# Nanobody variants against Biomphalaria globin

The target was a globin from Biomphalaria, possibly a single domain of it: MSLSDADKKALDASWKKLTAGADGKKNAGINLVLWMFANVPNMRAQFSKFNANQSDDALKGDAEFIKQVNVIVAALDGLLQSVNNPGQLQANLDKLAKSHVNLKIGLEFFGPLQQNIHSFIESALGVGAGSDEPKAWGNLIAAFNETLKKA

The starting nanobody, numbered sequentially along the chain: EVQLVESGGGLVQPGGSLRLSCAASGFTFRFYNMSWVRQAPGKGLEWVATITFYFGKTDYVDSVKGRFTISRDNAKKSLYLQMNSLRAEDTAVYYCAAARTKRSPYTLNFDYRGQGTLVTVSS

Predicted complex (target, then binder):
Amino acid sequence: MSLSDADKKALDASWKKLTAGADGKKNAGINLVLWMFANVPNMRAQFSKFNANQSDDALKGDAEFIKQVNVIVAALDGLLQSVNNPGQLQANLDKLAKSHVNLKIGLEFFGPLQQNIHSFIESALGVGAGSDEPKAWGNLIAAFNETLKKA
Amino acid sequence: EVQLVESGGGLVQPGGSLRLSCAASGFTFRFYNMSWVRQAPGKGLEWVATITFYFGKTDYVDSVKGRFTISRDNAKKSLYLQMNSLRAEDTAVYYCAAARTKRSPYTLNFDYRGQGTLVTVSS
């Protein structure tokens, strides 16, 4: 699955908006992970290094949760920084897919993410369902999921 | 079942204050952009204020700026509207509304809306 020029532009612009401000990447990661906890079945159970069933406010103060958020954001930032380099993007997707296979985390989690990530983007940016941004994020997750299937 | 239940309405004199509350259940409140809308007697719905989930930004219809303050408490799944310096034209039924994908000051494009609470501003 390749990203269109429109997808690449939408991903770049939306990531800049979502990560704007002081600690913007960390804030984006916190919102995304908490959203996944609320919207992807059994996602909380995949994390054993902290109590994922704590309240959202308690999680924000949990050093192990923040450590995990930073790992996730770094991986996502790496994908987004490589969208205009198809070889590097695929290499990053391959590495990310392999790490999830090693953790035994598969499409039972990333399938629902692909189906639902648009709602996070729509709500966070205040844009409609037919907008370029939610579509582009869905296509990015689809590209990851295709890579995951082959891994 | 999704519920949005407003409270805090009542009769108040011009210049007075009221604080409206909205208790939410049945959906993931923290990830919704929240709004107050109102309907004056014999009139259509009017958007009053919005607070976004991601950046926490607030916005208001011009007629209430400086007088009304929207706020939210995600832990309590609650939305609030502090209304100060109330005027006769603020008389309306006030509705709590939630939207994931759009704000709709004109189109009423909300995913959920409550039953409303009446605010009457009269001498």

All structures and binding outcomes here were computed predictions, not measurements.

## F53Y

Introducing F53Y was predicted to lower binding sharply. In the starting design, F53 in CDR2 rested against the target's helical residues F120, S123 and A124. Tyrosine adds only a hydroxyl, yet the mutant could not be placed reliably on the target. The site may have lacked room or a hydrogen-bond partner for that group, and F53 was retained.

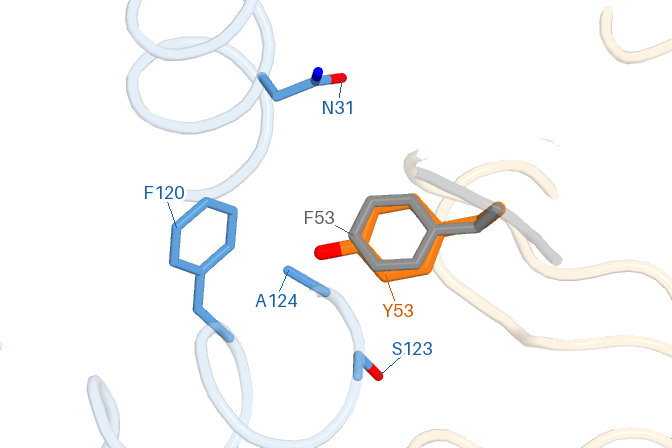
F53Y, with the old side chain in gray, the new one in orange and target residues N31, F120, S123 and A124 in blue. The close-ups each come from a single predicted structure, whose polar contacts are dashed; the text counts only contacts that most of the models share.

## R103E

R103E seemed to enhance predicted affinity, and this mutant became the best design so far. R103 in CDR3 had made no consistent contact with the target, and the glutamate only grazed the target's G126. Reversing the charge may have affected the loop's shape or longer-range electrostatics, but the contacts did not explain the gain.

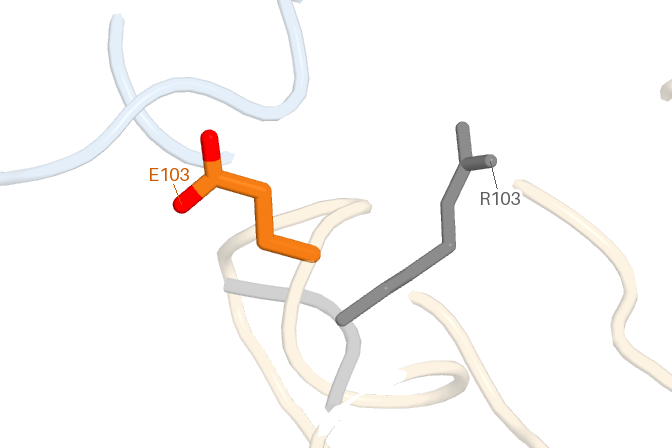
R103E, with no target residue close enough to be drawn.

## Y54L

For Y54L, predicted binding went steeply downward from the best design so far. Y54 in CDR2 had hydrogen-bonded to the backbone of the target's L18 while packing against target residues L18, N31, F120 and A124. With leucine, no dependable binding arrangement emerged. Leucine is hydrophobic but has neither the flat ring nor the hydroxyl, so hydrophobicity alone was apparently insufficient. The change was dropped.

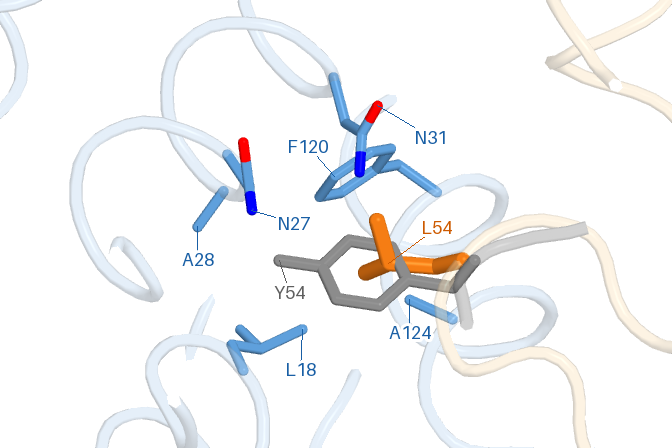
Y54L with target residues L18, N27, A28, N31, F120 and A124.

## F31W

In this binder, F31W greatly reduced predicted binding and was discarded. F31 in CDR1 had lain against L34 and W35 on a target helix and made a backbone hydrogen bond to the target's S123. The mutant's placement was uncertain. Tryptophan preserves aromatic character, but its larger double ring may not have fitted the same space.

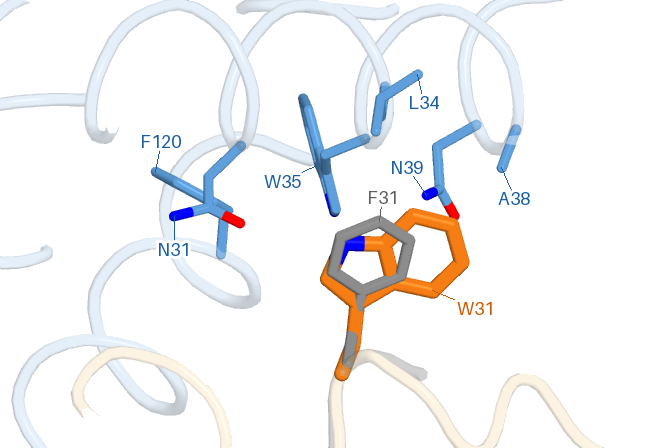
F31W with target residues N31, L34, W35, A38, N39 and F120.

## Y54A and T101Y

Introducing Y54A with T101Y was predicted to weaken binding severely, and neither was kept. Alanine removed the ring and hydroxyl that had engaged the target around L18, while tyrosine added bulk where T101 in CDR3 had met the target's V127. No convincing complex was modelled. The Y54L result made the loss of Y54 a plausible cause, but the effects of the two changes could not be separated.

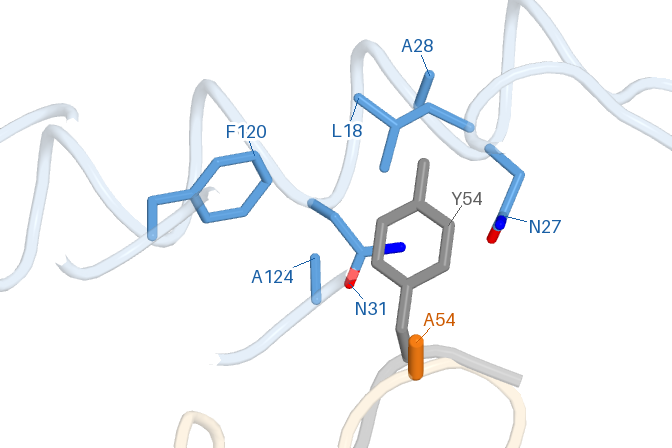
Y54A, with the mutant laid onto the earlier design's pose, beside target residues L18, N27, A28, N31, F120 and A124.

## K102S

K102S appeared to diminish modelled affinity, so lysine stayed. K102 in CDR3 had packed against G126 in a target loop, and the two backbones had shared a hydrogen bond. Serine kept only a faint contact with that glycine. Because serine has the same backbone groups, the lost bond suggested that the longer side chain had helped hold this stretch of CDR3 in position.

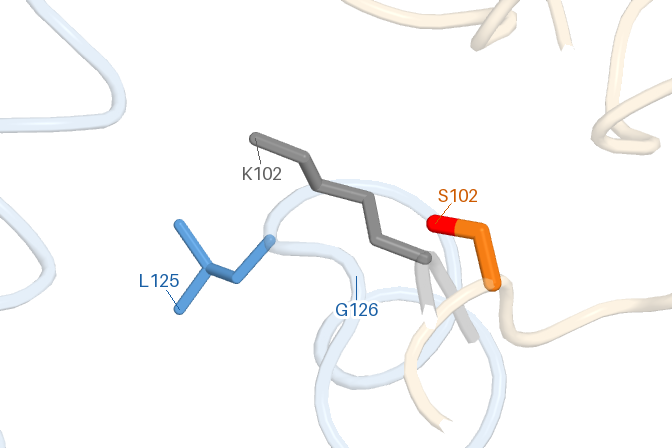
K102S with target residues L125 and G126.

## T101S

With T101S, predicted binding stayed about level. Threonine had packed against the target's V127, whereas serine, one methyl group smaller, brushed target residues G126, V127 and G128. Elsewhere, the binder's R100 gained packing against the target's E122, and the binder's R30 lost a hydrogen bond to the target's N31. These shifts may have offset one another, and the best design so far still carried only R103E.

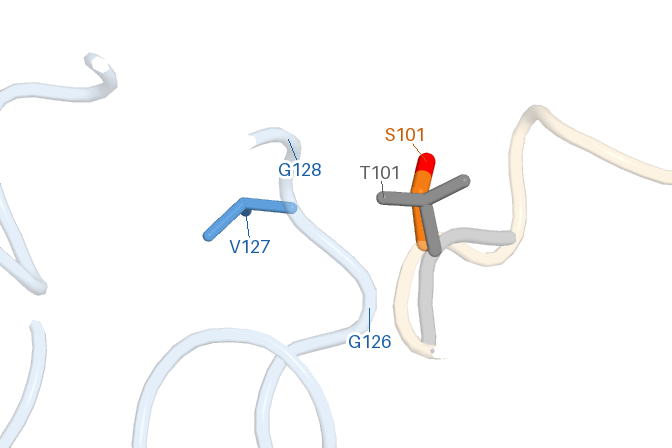
T101S with target residues G126, V127 and G128.

## N33H

In this nanobody, N33H cut predicted binding drastically. N33 in CDR1 had formed a hydrogen bond to the backbone of the target's S123, and the histidine mutant had no well-defined position on the target. Histidine can also donate a hydrogen bond, but its bulkier ring probably could not reproduce the geometry of the compact amide. N33 remained.

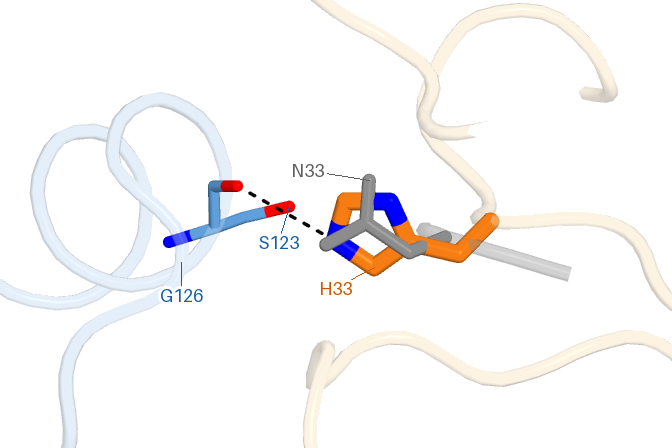
N33H with target residues S123 and G126.

## Y54F and T101S

Introducing Y54F with T101S was expected to lower binding, and the pair was set aside. F54 preserved the packing against target residues L18, N31, F120 and A124 and added A28, but lost the hydrogen bond to the L18 backbone. S101 again skimmed the target's loop from G126 to G128.

Since T101S alone had been roughly neutral, the missing tyrosine hydroxyl was the likely cause. The decline was smaller than with Y54L, suggesting that the ring made a contribution of its own.

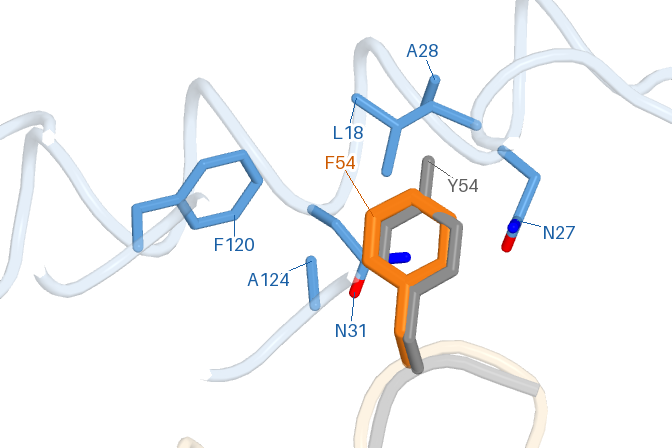
Y54F with target residues L18, N27, A28, N31, F120 and A124.

## R30Q and T101S

R30Q with T101S seemed to enhance computed affinity, and both joined R103E in the best design so far. R30 in CDR1 had made a hydrogen bond to the target's N31 and a salt bridge to its D56, but had also sat near its positively charged K60. Q30 made only glancing contact with target residues A38 and D56. As before, S101 lightly touched the target loop and the binder's R100 gained packing against the target's E122.

T101S alone had made little difference, which pointed to R30Q, at least in this combination. Relief from repulsion by the target's K60 may have outweighed the lost bonds, since exposed salt bridges often contribute little in water.

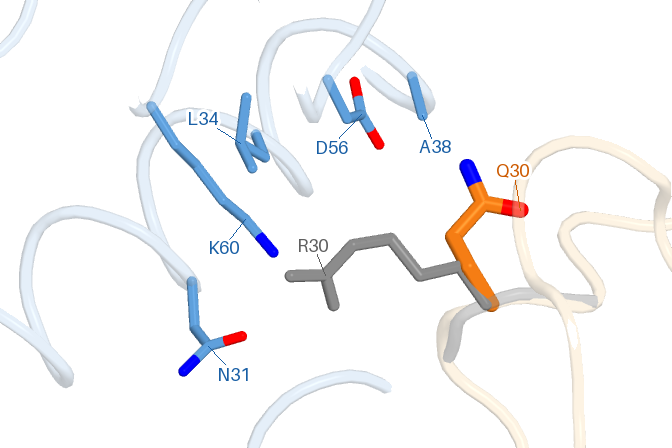
R30Q with target residues N31, L34, A38, D56 and K60.

## F55E

F55E sent predicted binding sharply downward and was not adopted. F55 in CDR2 had only grazed target residues K17, L18 and A20, yet the glutamate mutant could not be positioned with confidence. Such light contacts did not account for so large a loss. A charge may have been costly beside the hydrophobic packing of the binder's F53 and Y54, even with the target's K17 nearby.

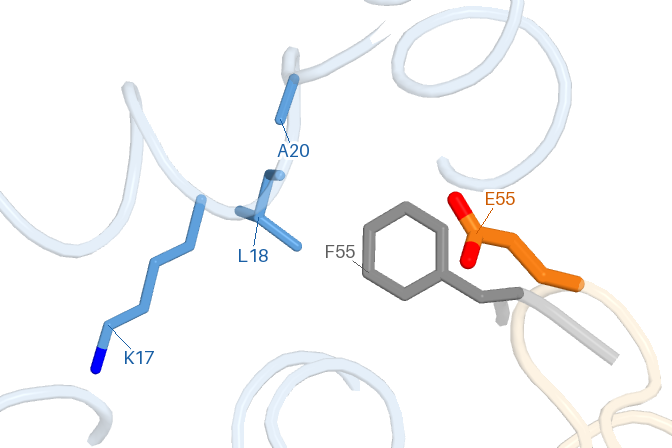
F55E with target residues K17, L18 and A20.

## P105Y

In this binder, P105Y boosted predicted binding and was carried forward. Neither proline nor tyrosine at this CDR3 position made a persistent contact with the target, so the contacts offered no explanation. Proline restricts the backbone, and replacing it may have let the loop settle more favorably.

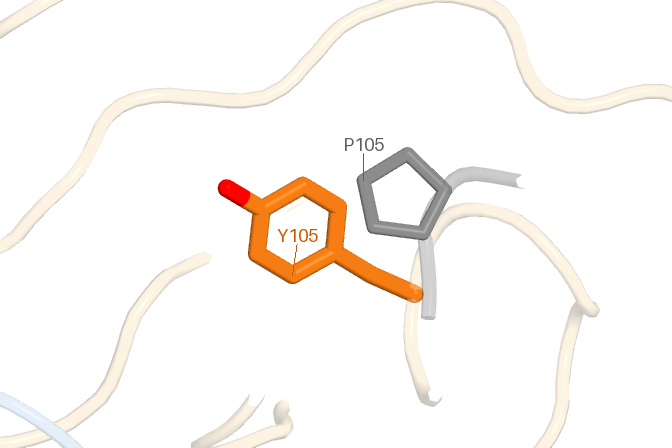
P105Y, with no target residue near enough to be shown.

## F31L

Introducing F31L was predicted to lower binding greatly, so F31 stayed. Leucine still packed against the target's L34 and W35, but the backbone hydrogen bond to its S123 disappeared. The binder's R100 also lost its packing against target residues S119 and E122, although Q30 in CDR1 gained a hydrogen bond to the target's D56. Together with F31W, this suggested that the size and shape of phenylalanine helped seat the wider interface.

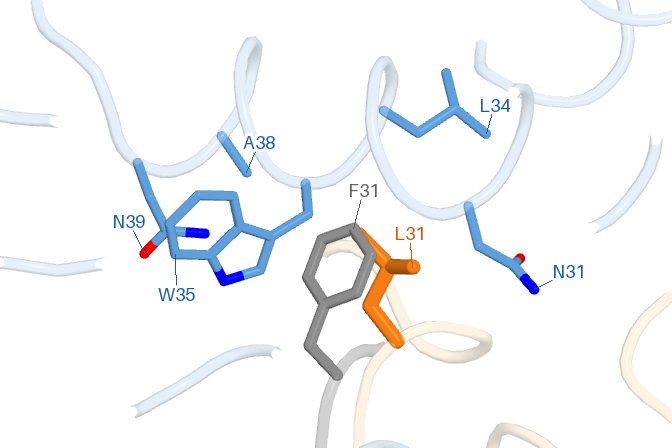
F31L with target residues N31, L34, W35, A38 and N39.

## T107G

T107G appeared to enhance predicted affinity and was added to the best design so far. This CDR3 position had no stable contact with the target before or after the change, leaving the gain unexplained by contacts. Glycine permits backbone angles that threonine disfavors, which may have eased strain in the loop.

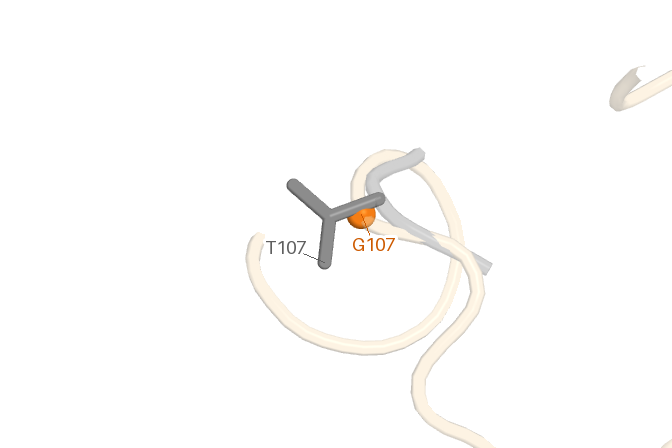
T107G, with no target residue close enough to appear.

## S101N

For S101N, the predicted shift in binding was strongly downward, and serine was kept. In the best design so far, S101 had packed against the target's V127. Asparagine spread across target residues G126, V127 and G128, but the neighboring binder residue R100 lost its salt bridge to the target's E122. The larger side chain may have displaced CDR3, gaining local contact at the expense of a more useful interaction.

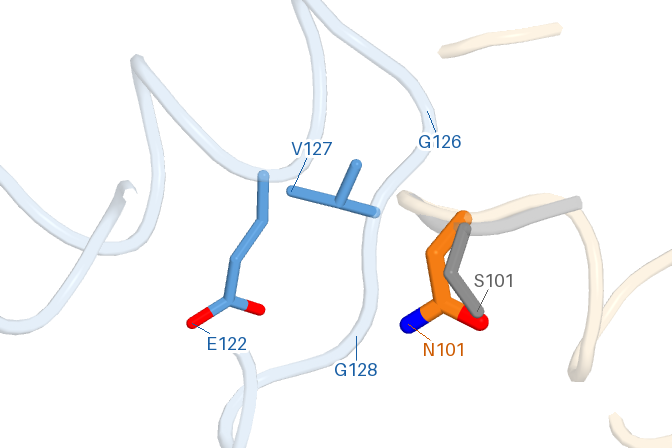
S101N with target residues E122, G126, V127 and G128.

## R30Q, T101S, R103E, P105Y and T107G together

The best design overall carried these five changes and was predicted to bind far better than the starting nanobody, with a confidently modelled interface.

Its sequence: EVQLVESGGGLVQPGGSLRLSCAASGFTFQFYNMSWVRQAPGKGLEWVATITFYFGKTDYVDSVKGRFTISRDNAKKSLYLQMNSLRAEDTAVYYCAAARSKESYYGLNFDYRGQGTLVTVSS

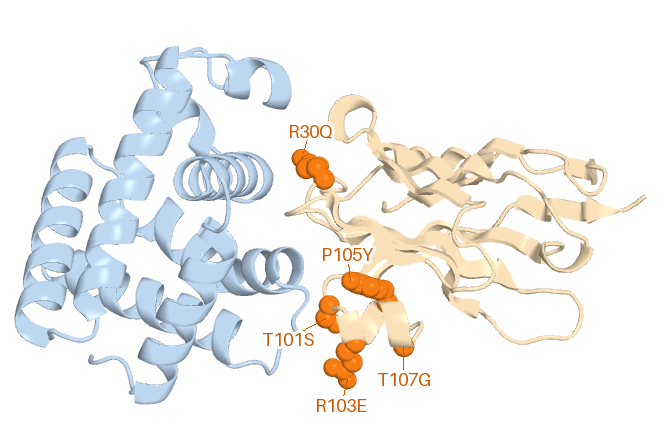
The whole final complex, with the target in pale blue, the binder in pale orange and the side chains that differ from the start as orange spheres.

The predictions favored a binder with three aromatic side chains against the target's helices: F31 on L34 and W35, F53 on F120, S123 and A124, and Y54 on L18, N31 and A124, with a hydrogen bond to the L18 backbone. Around them, they favored a compact amide at binder position 33 for the target's S123 backbone, and a small serine or threonine at 101 against the target's V127. The binder's K102 paired with the backbone of the target's G126, and its R100, never varied, formed a salt bridge with the target's E122.

The predicted gains came from outside this core: neutral glutamine at binder position 30, tested alongside T101S, and glutamate, tyrosine and glycine at 103, 105 and 107. Within the binder, the predictions argued against resizing F31, enlarging residue 33 or 101, adding a hydroxyl to F53, removing the hydroxyl or ring of Y54, placing an acid at 55, or shortening K102 to serine.